Researcher: A proline sits in one of the strands that form the site on this target, a bacterial PDZ domain-containing protein. The binder is a nanobody, and each chain is numbered sequentially.

Target: MAIAVDKLSAKPEFTKIVAQSNEGKSMGSVKVYVGTIPDYSYSGSGMKISGVKEGGPAEKGGLKAEDIIIKFGENEVKDIYGYMYAMSGYKPGDEVVVIVLRNNEEVPLNITLGSR

Starting nanobody: QVQLVESGGGLVQAGGSLRLSCAASGFDESKSLMRWYRQAPGKEREWVAAILLSSGSTYYADSVKGRFTISRDNAKNTVYLQMNSLKPEDTAVYYCNVQTTSGGDGAPDYWGQGTQVTVSA

Co-folded model of the target and the binder:
Amino acid sequence: MAIAVDKLSAKPEFTKIVAQSNEGKSMGSVKVYVGTIPDYSYSGSGMKISGVKEGGPAEKGGLKAEDIIIKFGENEVKDIYGYMYAMSGYKPGDEVVVIVLRNNEEVPLNITLGSR
Amino acid sequence: QVQLVESGGGLVQAGGSLRLSCAASGFDESKSLMRWYRQAPGKEREWVAAILLSSGSTYYADSVKGRFTISRDNAKNTVYLQMNSLKPEDTAVYYCNVQTTSGGDGAPDYWGQGTQVTVSA
């Protein structure tokens, strides 16, 4: 959950996650780049991607179209807000393990984050 | 050249324990994700556990959480899979695998030859 509390206060799960991120002062300074293309029509758990940017961190780390991101580092990813929140805890150059569902199987991938 | 050698497989009764080892060399450990996979007869290979060598962070498939533990010995470049509370469904060939991130050419996967684990009822 990457969005500020006042926009997410109606979602109890996000409130709980935001409480755990009391180090949020670093969230607004540098934005990491992964190069995922979200599938905004997807309504299940996780964040489904429709593709990856050519040459970007997601492609280099092995993310593919139709993957559903379910974990980003230590953070469970239940929707795009959870994905954005998880990214806020990282810096460009950091390595993160991203777990996707691909063909209904879990695939862990090491992604080196870029900068925006 | 990357070399991965699994050992520690064998026959064990349900409820028992076994520890697999993966001796690894030939890649930059500081940027590598070491993984265990397994393949049961007639099934696709499936991921079991992973450890990011730079941080020591560990990850598990839901089917093995709480029963299996992945760990490493940095001095020996060896990754372990401790398997407890084994079930017949855990019967498979277990493979060690590494995803390297060197060079930015897409993370190539390297595989060991596998070690058989058989869990009898």
């Amino acid at each position: 959950m990457a969005i500020a509390v006042d926009k997410l206060s109606a979602k109890p799960e996000f409130t709980k996650i935001v409480a755990q991120s009391n180090e949020g002062k670093s969230m607004g300074s540098v934005k990491v780049y992964v190069g995922t293309i979200p599938d905004y029509s997807y309504s299940g758990s996780g964040m489904k991607i429709s593709g990856v940017k050519e040459g970007g961190p997601a492609e280099k780390g092995g993310l593919k179209a139709e993957d559903i991101i379910i974990k980003f580092g230590e953070n469970e990813v239940k929707d795009i807000y959870g994905y954005m929140y998880a990214m806020s805890g990282y810096k460009p150059g950091d390595e993160v393990v991203v777990i996707v569902l691909r063909n209904n199987e879990e695939v862990p991938l090491n992604i080196t984050l870029g900068s925006r | 050249q990357v070399q991965l050698v699994e050992s520690g497989g064998g026959l064990v009764q349900a409820g028992g324990s076994l520890r697999l080892s993966c001796a690894a060399s030939g890649f930059d450990e500081s940027k590598s994700l070491m993984r265990w996979y397994r393949q049961a007869p007639g099934k696709e290979r499936e991921w079991v556990a992973a450890i990011l060598l730079s941080s020591g962070s560990t990850y598990y498939a839901d089917s093995v959480k709480g029963r299996f533990t992945i760990s490493r010995d940095n001095a020996k470049n060896t990754v372990y899979l401790q398997m407890n509370s084994l079930k017949p469904e855990d019967t498979a060939v277990y493979y060690c695998n590494v995803q390297t991130t060197s060079g930015g050419d897409g993370a190539p996967d390297y595989w060991g030859q596998g070690t058989q684990v058989t869990v009898s009822a």

How do they meet?

Modeller: All structures and binding outcomes here are computed, not measured. That proline, target Pro108, is surrounded by the binder's Leu33, Arg35, Trp47 and Ala50. CDR3 reaches target Lys60 and Gly61 in a helix.

Researcher: The first design is Ser54Leu, in CDR2, where the serine grazes target Glu95. How does it fare?

Modeller: It ranks worse than the start, with no reliable pose. A bulky, greasy side chain may sit poorly beside that carboxylate.

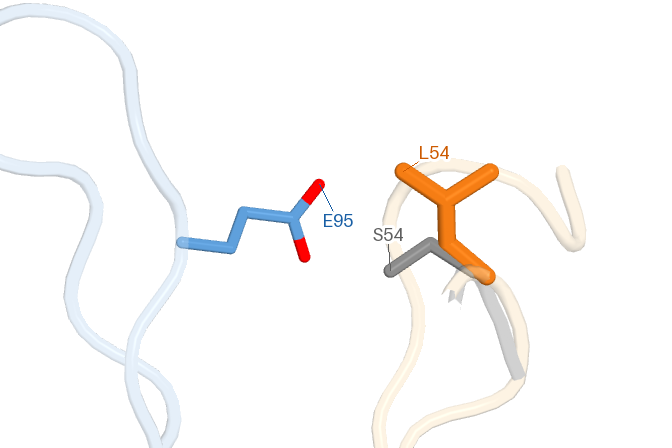
Ser54Leu overlaid on the earlier pose near target Glu95, with the old side chain gray, the new one orange and target residues blue. The close-ups each come from a single predicted structure, whose polar contacts are dashed; the text follows the consensus of the predictions, so the two can differ.

Researcher: And Leu33Ile, in CDR1? The leucine lies against target Pro108, Leu109 and Asn110.

Modeller: This mutation is expected to hurt, and the placement becomes uncertain. Isoleucine is just as hydrophobic but branches nearer the backbone, so shape probably matters against this strand.

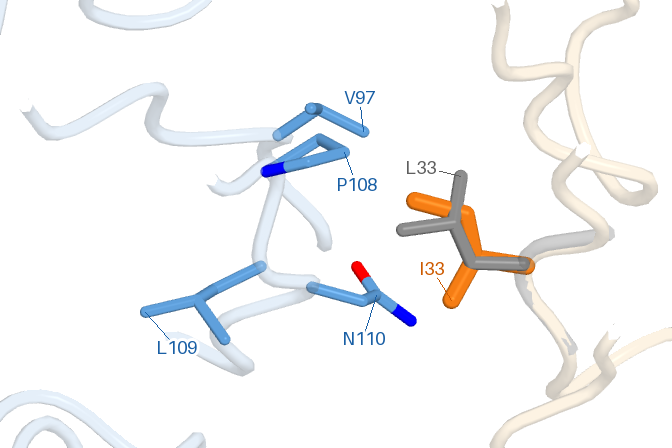
Leu33Ile overlaid on the earlier pose, with target Pro108, Leu109 and Asn110.

Researcher: What about Thr101Lys, in CDR3, where the threonine only brushes target Asn110?

Modeller: It ranks better and becomes the running best. The lysine lightly touches target Lys60, Gly61, Asn110 and Thr112, while binder Gln99 gains contact with target Leu109. The longer side chain may help by spanning helix and strand.

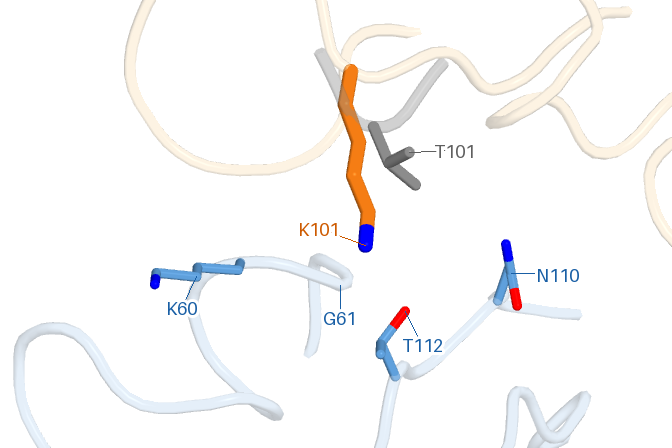
Thr101Lys with target Lys60, Gly61, Asn110 and Thr112.

Researcher: In that design, binder Ser54 hydrogen-bonds to target Glu95. What does Ser54Arg do?

Modeller: It gives a poorer predicted binder, without a dependable pose, although arginine could pair with glutamate in principle. Together with the leucine result, this suggests the position needs something small.

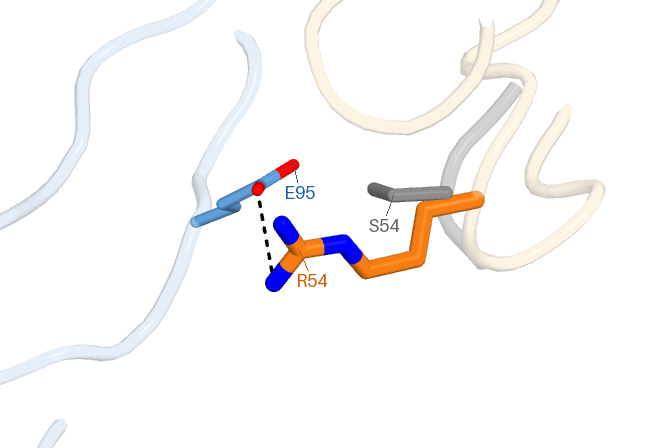
Ser54Arg beside target Glu95.

Researcher: Next come Asp28Ser in CDR1 and Gly103Glu, Gly104Asp and Gly106Tyr in CDR3, together. Of the old residues, only Gly106 keeps any contact, skimming target Glu59, Lys60 and Gly62.

Modeller: The set is expected to help, and all four are carried forward. Tyr106 hydrogen-bonds to target Glu59 and rests against both it and Lys60. Binder Asp104 grazes that lysine, Asp105 leans on it and Ala107 makes a backbone hydrogen bond with it. Ser28 and Glu103 make no lasting contact, and Leu52 leaves target Glu95. A firmer hold on the helix is a plausible reason, but no single mutation can be credited.

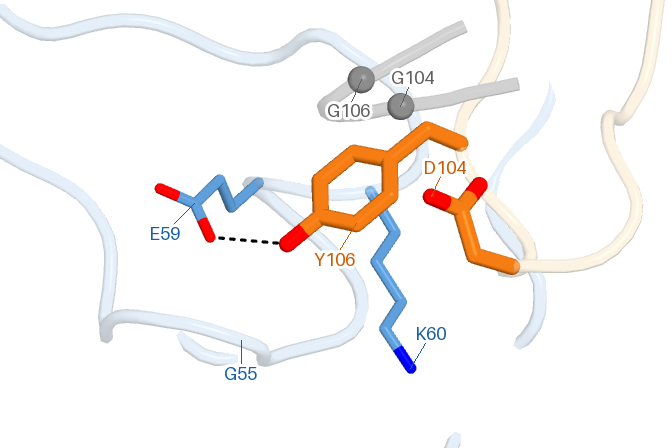
Gly106Tyr and Gly104Asp with target Gly55, Glu59 and Lys60.

Researcher: Now Lys31Pro, Arg35Leu, Leu52Phe and Tyr106Phe. Lys31 bonds through its backbone to target Asn110, Arg35 bonds to target Pro108's backbone, Leu52 touches target Val97 and Asn110, and Tyr106 holds the helix.

Modeller: The design ranks far worse, and no trustworthy pose emerges. Proline lacks a backbone NH, and neither leucine nor phenylalanine has a side chain that can hydrogen-bond. Several polar links may go at once, though the blame cannot be divided.

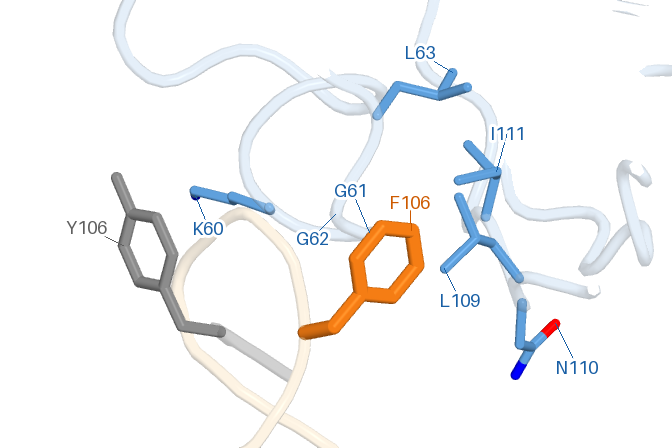
Tyr106Phe overlaid on the earlier pose, with target Lys60, Gly61 and Asn110.

Researcher: What of Tyr59Asp, in CDR2? The ring sits against target Val97.

Modeller: It is expected to hurt badly, and the binder has no convincing placement. Presumably a short, charged side chain cannot replace an aromatic ring over a hydrophobic patch.

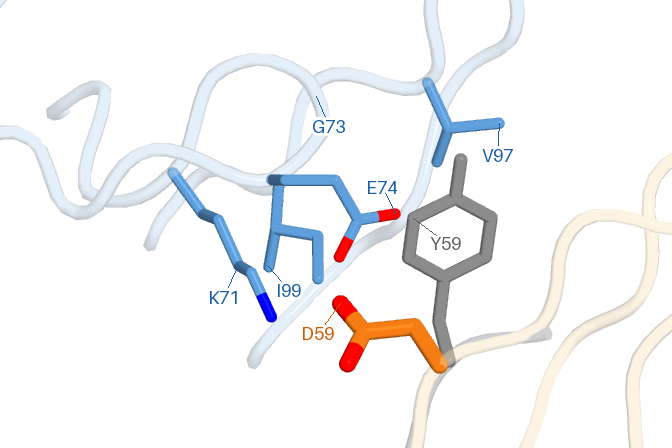
Tyr59Asp overlaid on the earlier pose, with target Glu74, Val97 and Ile99.

Researcher: Binder Gln99, in CDR3, hydrogen-bonds to the backbones of target Gly61 and Asn110. How does Gln99Asn compare?

Modeller: It ranks worse. Asn99 only just reaches target Asn110, and although binder Lys101 picks up a bond to that residue's backbone, Asp105 comes off target Lys60. One methylene shorter, the amide seems unable to bridge helix and strand.

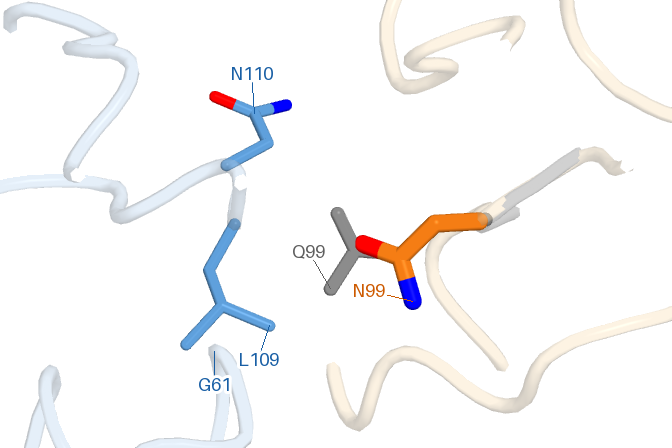
Gln99Asn with target Gly61, Leu109 and Asn110.

Researcher: Then there is Pro108Arg, at the binder's own Pro108 in CDR3, which has no lasting contact with the target.

Modeller: This is a far better predicted binder and the new running best. The arginine makes no lasting contact either. Elsewhere, binder Tyr59 gains target Ile99, and binder Asp62 comes near the similarly charged target Glu106. The contacts do not explain so large a gain, though replacing proline may let the loop settle differently.

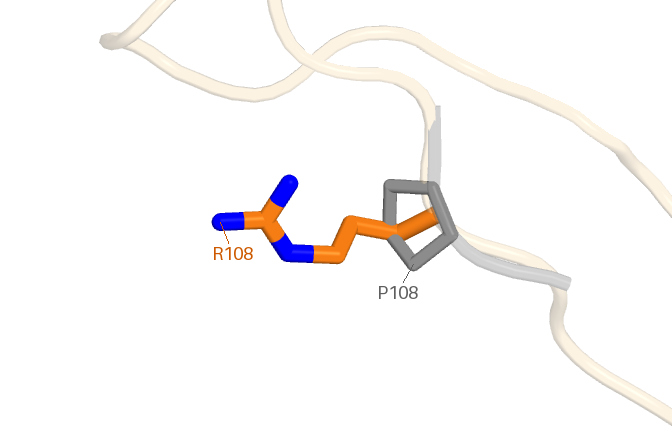
Binder Pro108Arg, with no target residue close enough to be drawn.

Researcher: And Asp105Thr, where the aspartate leans on target Lys60?

Modeller: It ranks about the same, so Asp105 stays. Threonine hydrogen-bonds to the lysine, apparently an even trade, which suggests a negative charge is not essential here.

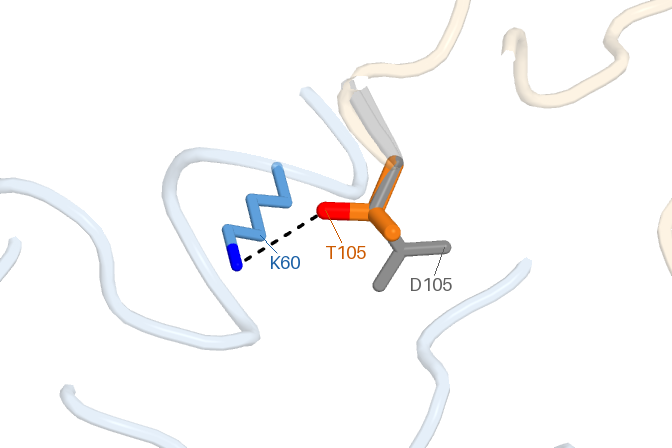
Asp105Thr beside target Lys60.

Researcher: What happens with Tyr106Asn? The tyrosine bonds to target Glu59 and covers both it and Lys60.

Modeller: That is expected to hurt. Asn106 merely brushes target Lys60. Binder Asp104 gains a backbone bond to the lysine, but Asp105 loses its contact there, and Arg35 no longer presses against target Pro108. The tyrosine's reach and broad ring appear to matter.

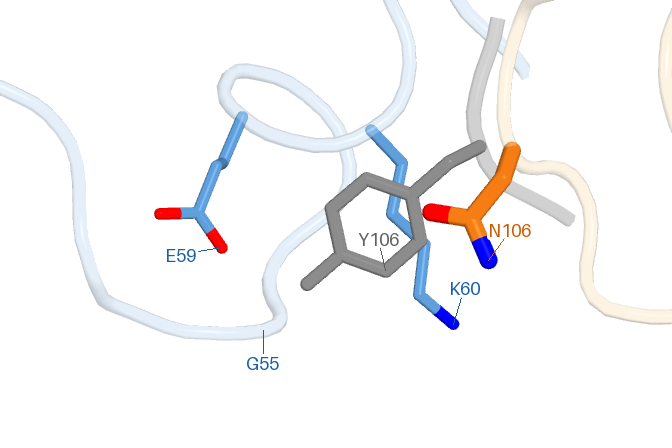
Tyr106Asn with target Gly55, Glu59 and Lys60.

Researcher: Consider Ser30Leu, Lys31Pro, Leu33Met and Leu52Val together. Ser30 and Lys31 skim target Glu95, with Lys31 also grazing target Asn110 and Thr112. Leu33 covers target Pro108 through Asn110, and Leu52 meets target Val97 and Asn110.

Modeller: They make a much poorer predicted binder. Met33 keeps the leucine's contacts, but Leu30 and Pro31 have none that last, and Val52 touches only lightly. Binder Ser32 gains a bond to target Asn110, and binder Lys65 nears target Lys71 as Asp62 leaves target Glu106. Binder Gln99 loses its bond to target Gly61, and Tyr59 loses target Ile99. The interface seems to loosen, though no one mutation can be blamed.

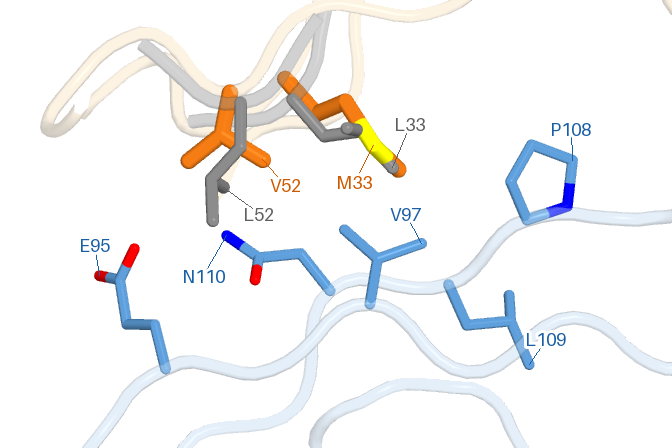
Leu33Met and Leu52Val with target Val97, Pro108, Leu109 and Asn110.

Researcher: What about Leu52Gly alone, in CDR2, at that contact with target Val97 and Asn110?

Modeller: It ranks worse. Glycine keeps no stable contact, and probably leaves a gap where leucine covered the strands.

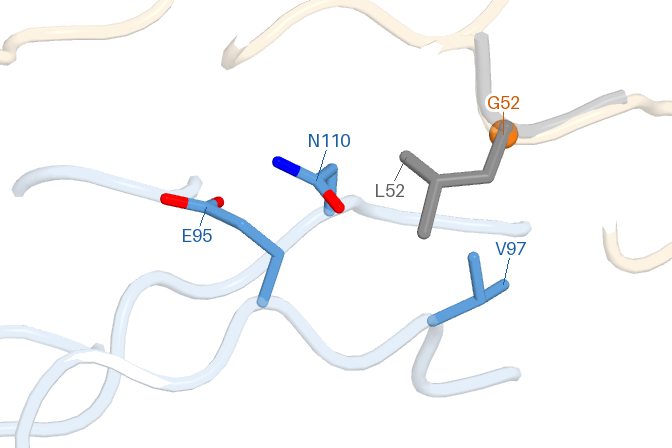
Leu52Gly with target Glu95, Val97 and Asn110.

Researcher: How does Gln99Ile fare, at the glutamine linking the backbones of target Gly61 and Asn110?

Modeller: The design ranks far worse and has no reliable pose. Isoleucine's side chain can make neither hydrogen bond, likely leaving those backbone groups without a partner.

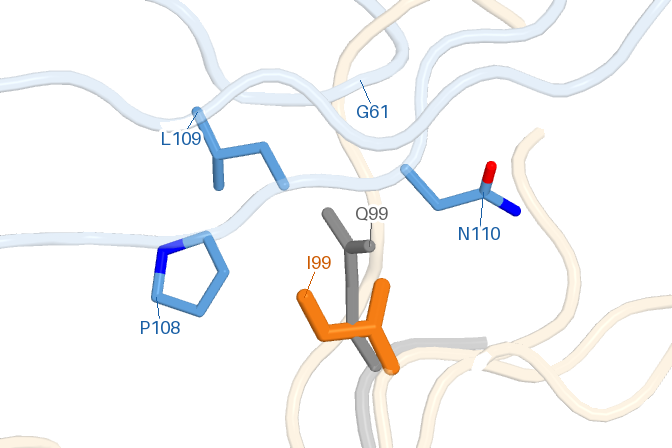
Gln99Ile overlaid on the earlier pose, with target Gly61, Leu109 and Asn110.

Researcher: And Gln99Phe, replacing the same bridging glutamine?

Modeller: It is expected to hurt greatly. The nanobody takes a different pose, with Phe99 against target Ser43 and Tyr81 and a backbone bond to the latter. All three replacements suggest that the original site needs both glutamine's length and its amide.

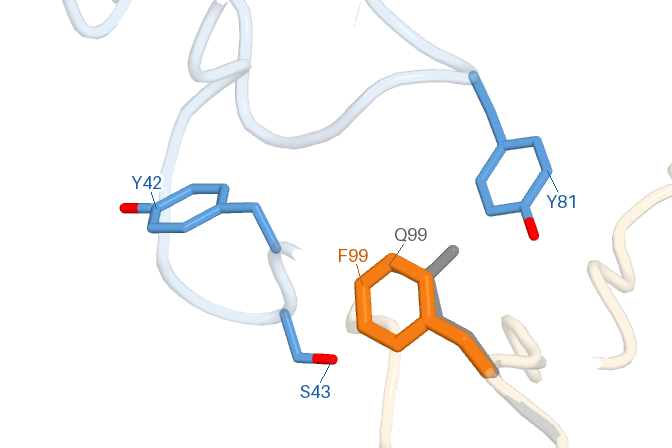
Gln99Phe in the new pose, with target Tyr42, Ser43 and Tyr81.

Researcher: What about Ser30Pro, Leu33Gly, Arg35Gly and Leu52Tyr? Ser30 grazes target Glu95, Leu33 and Arg35 flank target Pro108, and Leu52 lies on target Val97 and Asn110.

Modeller: The result is a far poorer predicted binder, with no dependable placement. The two glycines strip side chains from around target Pro108, a plausible cause, but the proline and the larger tyrosine may contribute too.

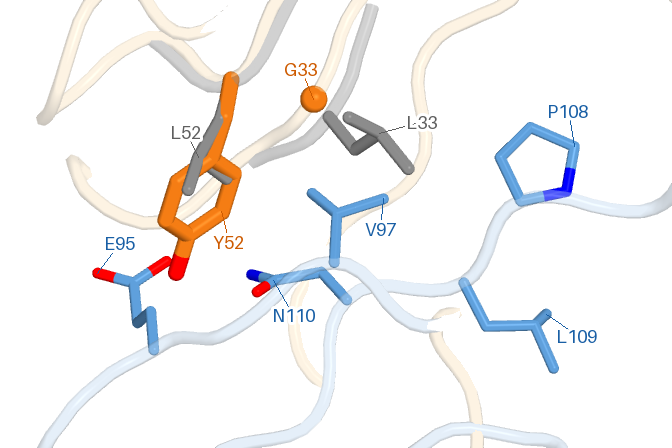
Leu52Tyr and Leu33Gly overlaid on the earlier pose, with target Val97, Pro108 and Asn110.

Researcher: Which design is best overall?

Modeller: The one carrying Asp28Ser, Thr101Lys, Gly103Glu, Gly104Asp, Gly106Tyr and Pro108Arg. It ranks far better than the start, and its interface is confidently predicted.

Final nanobody: QVQLVESGGGLVQAGGSLRLSCAASGFSESKSLMRWYRQAPGKEREWVAAILLSSGSTYYADSVKGRFTISRDNAKNTVYLQMNSLKPEDTAVYYCNVQTKSEDDYARDYWGQGTQVTVSA

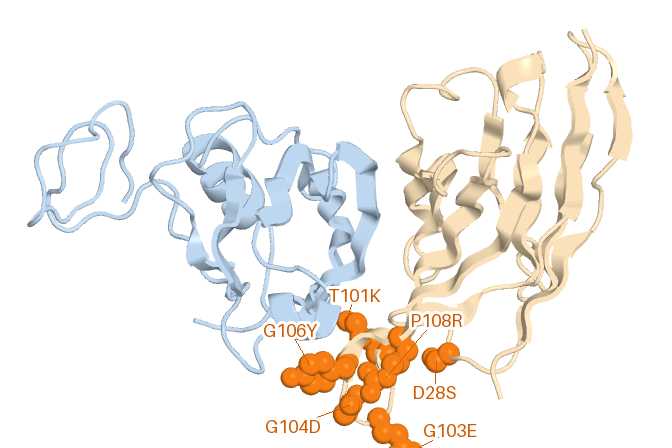
The final complex, with the target pale blue, the binder pale orange and the side chains that differ from the start as orange spheres.

Researcher: So what does this target want from a binder?

Modeller: The predictions favor well-fitted, largely hydrophobic cover over target Val97, Ile99 and Pro108, supplied by binder Leu33, Trp47, Ala50, Leu52 and Tyr59, with Arg35 bonding to the proline's backbone. Trp47 and Ala50 are never varied, and Arg35 only alongside other mutations.

They also favor polar side chains of the right length on the binder: Gln99 bridging the backbones of target Gly61 and Asn110, Lys101 reaching target Thr112, and a small Ser54 beside target Glu95. Tyr106 suits target Glu59 and Lys60, while either aspartate or threonine serves at binder position 105. Arginine is strongly preferred to proline at binder position 108, for reasons the contacts leave open.

On this evidence, avoid bulk at binder position 54, isoleucine at 33, glycine at 52, aspartate at 59, a short side chain at 106, and a shorter or nonpolar one at 99.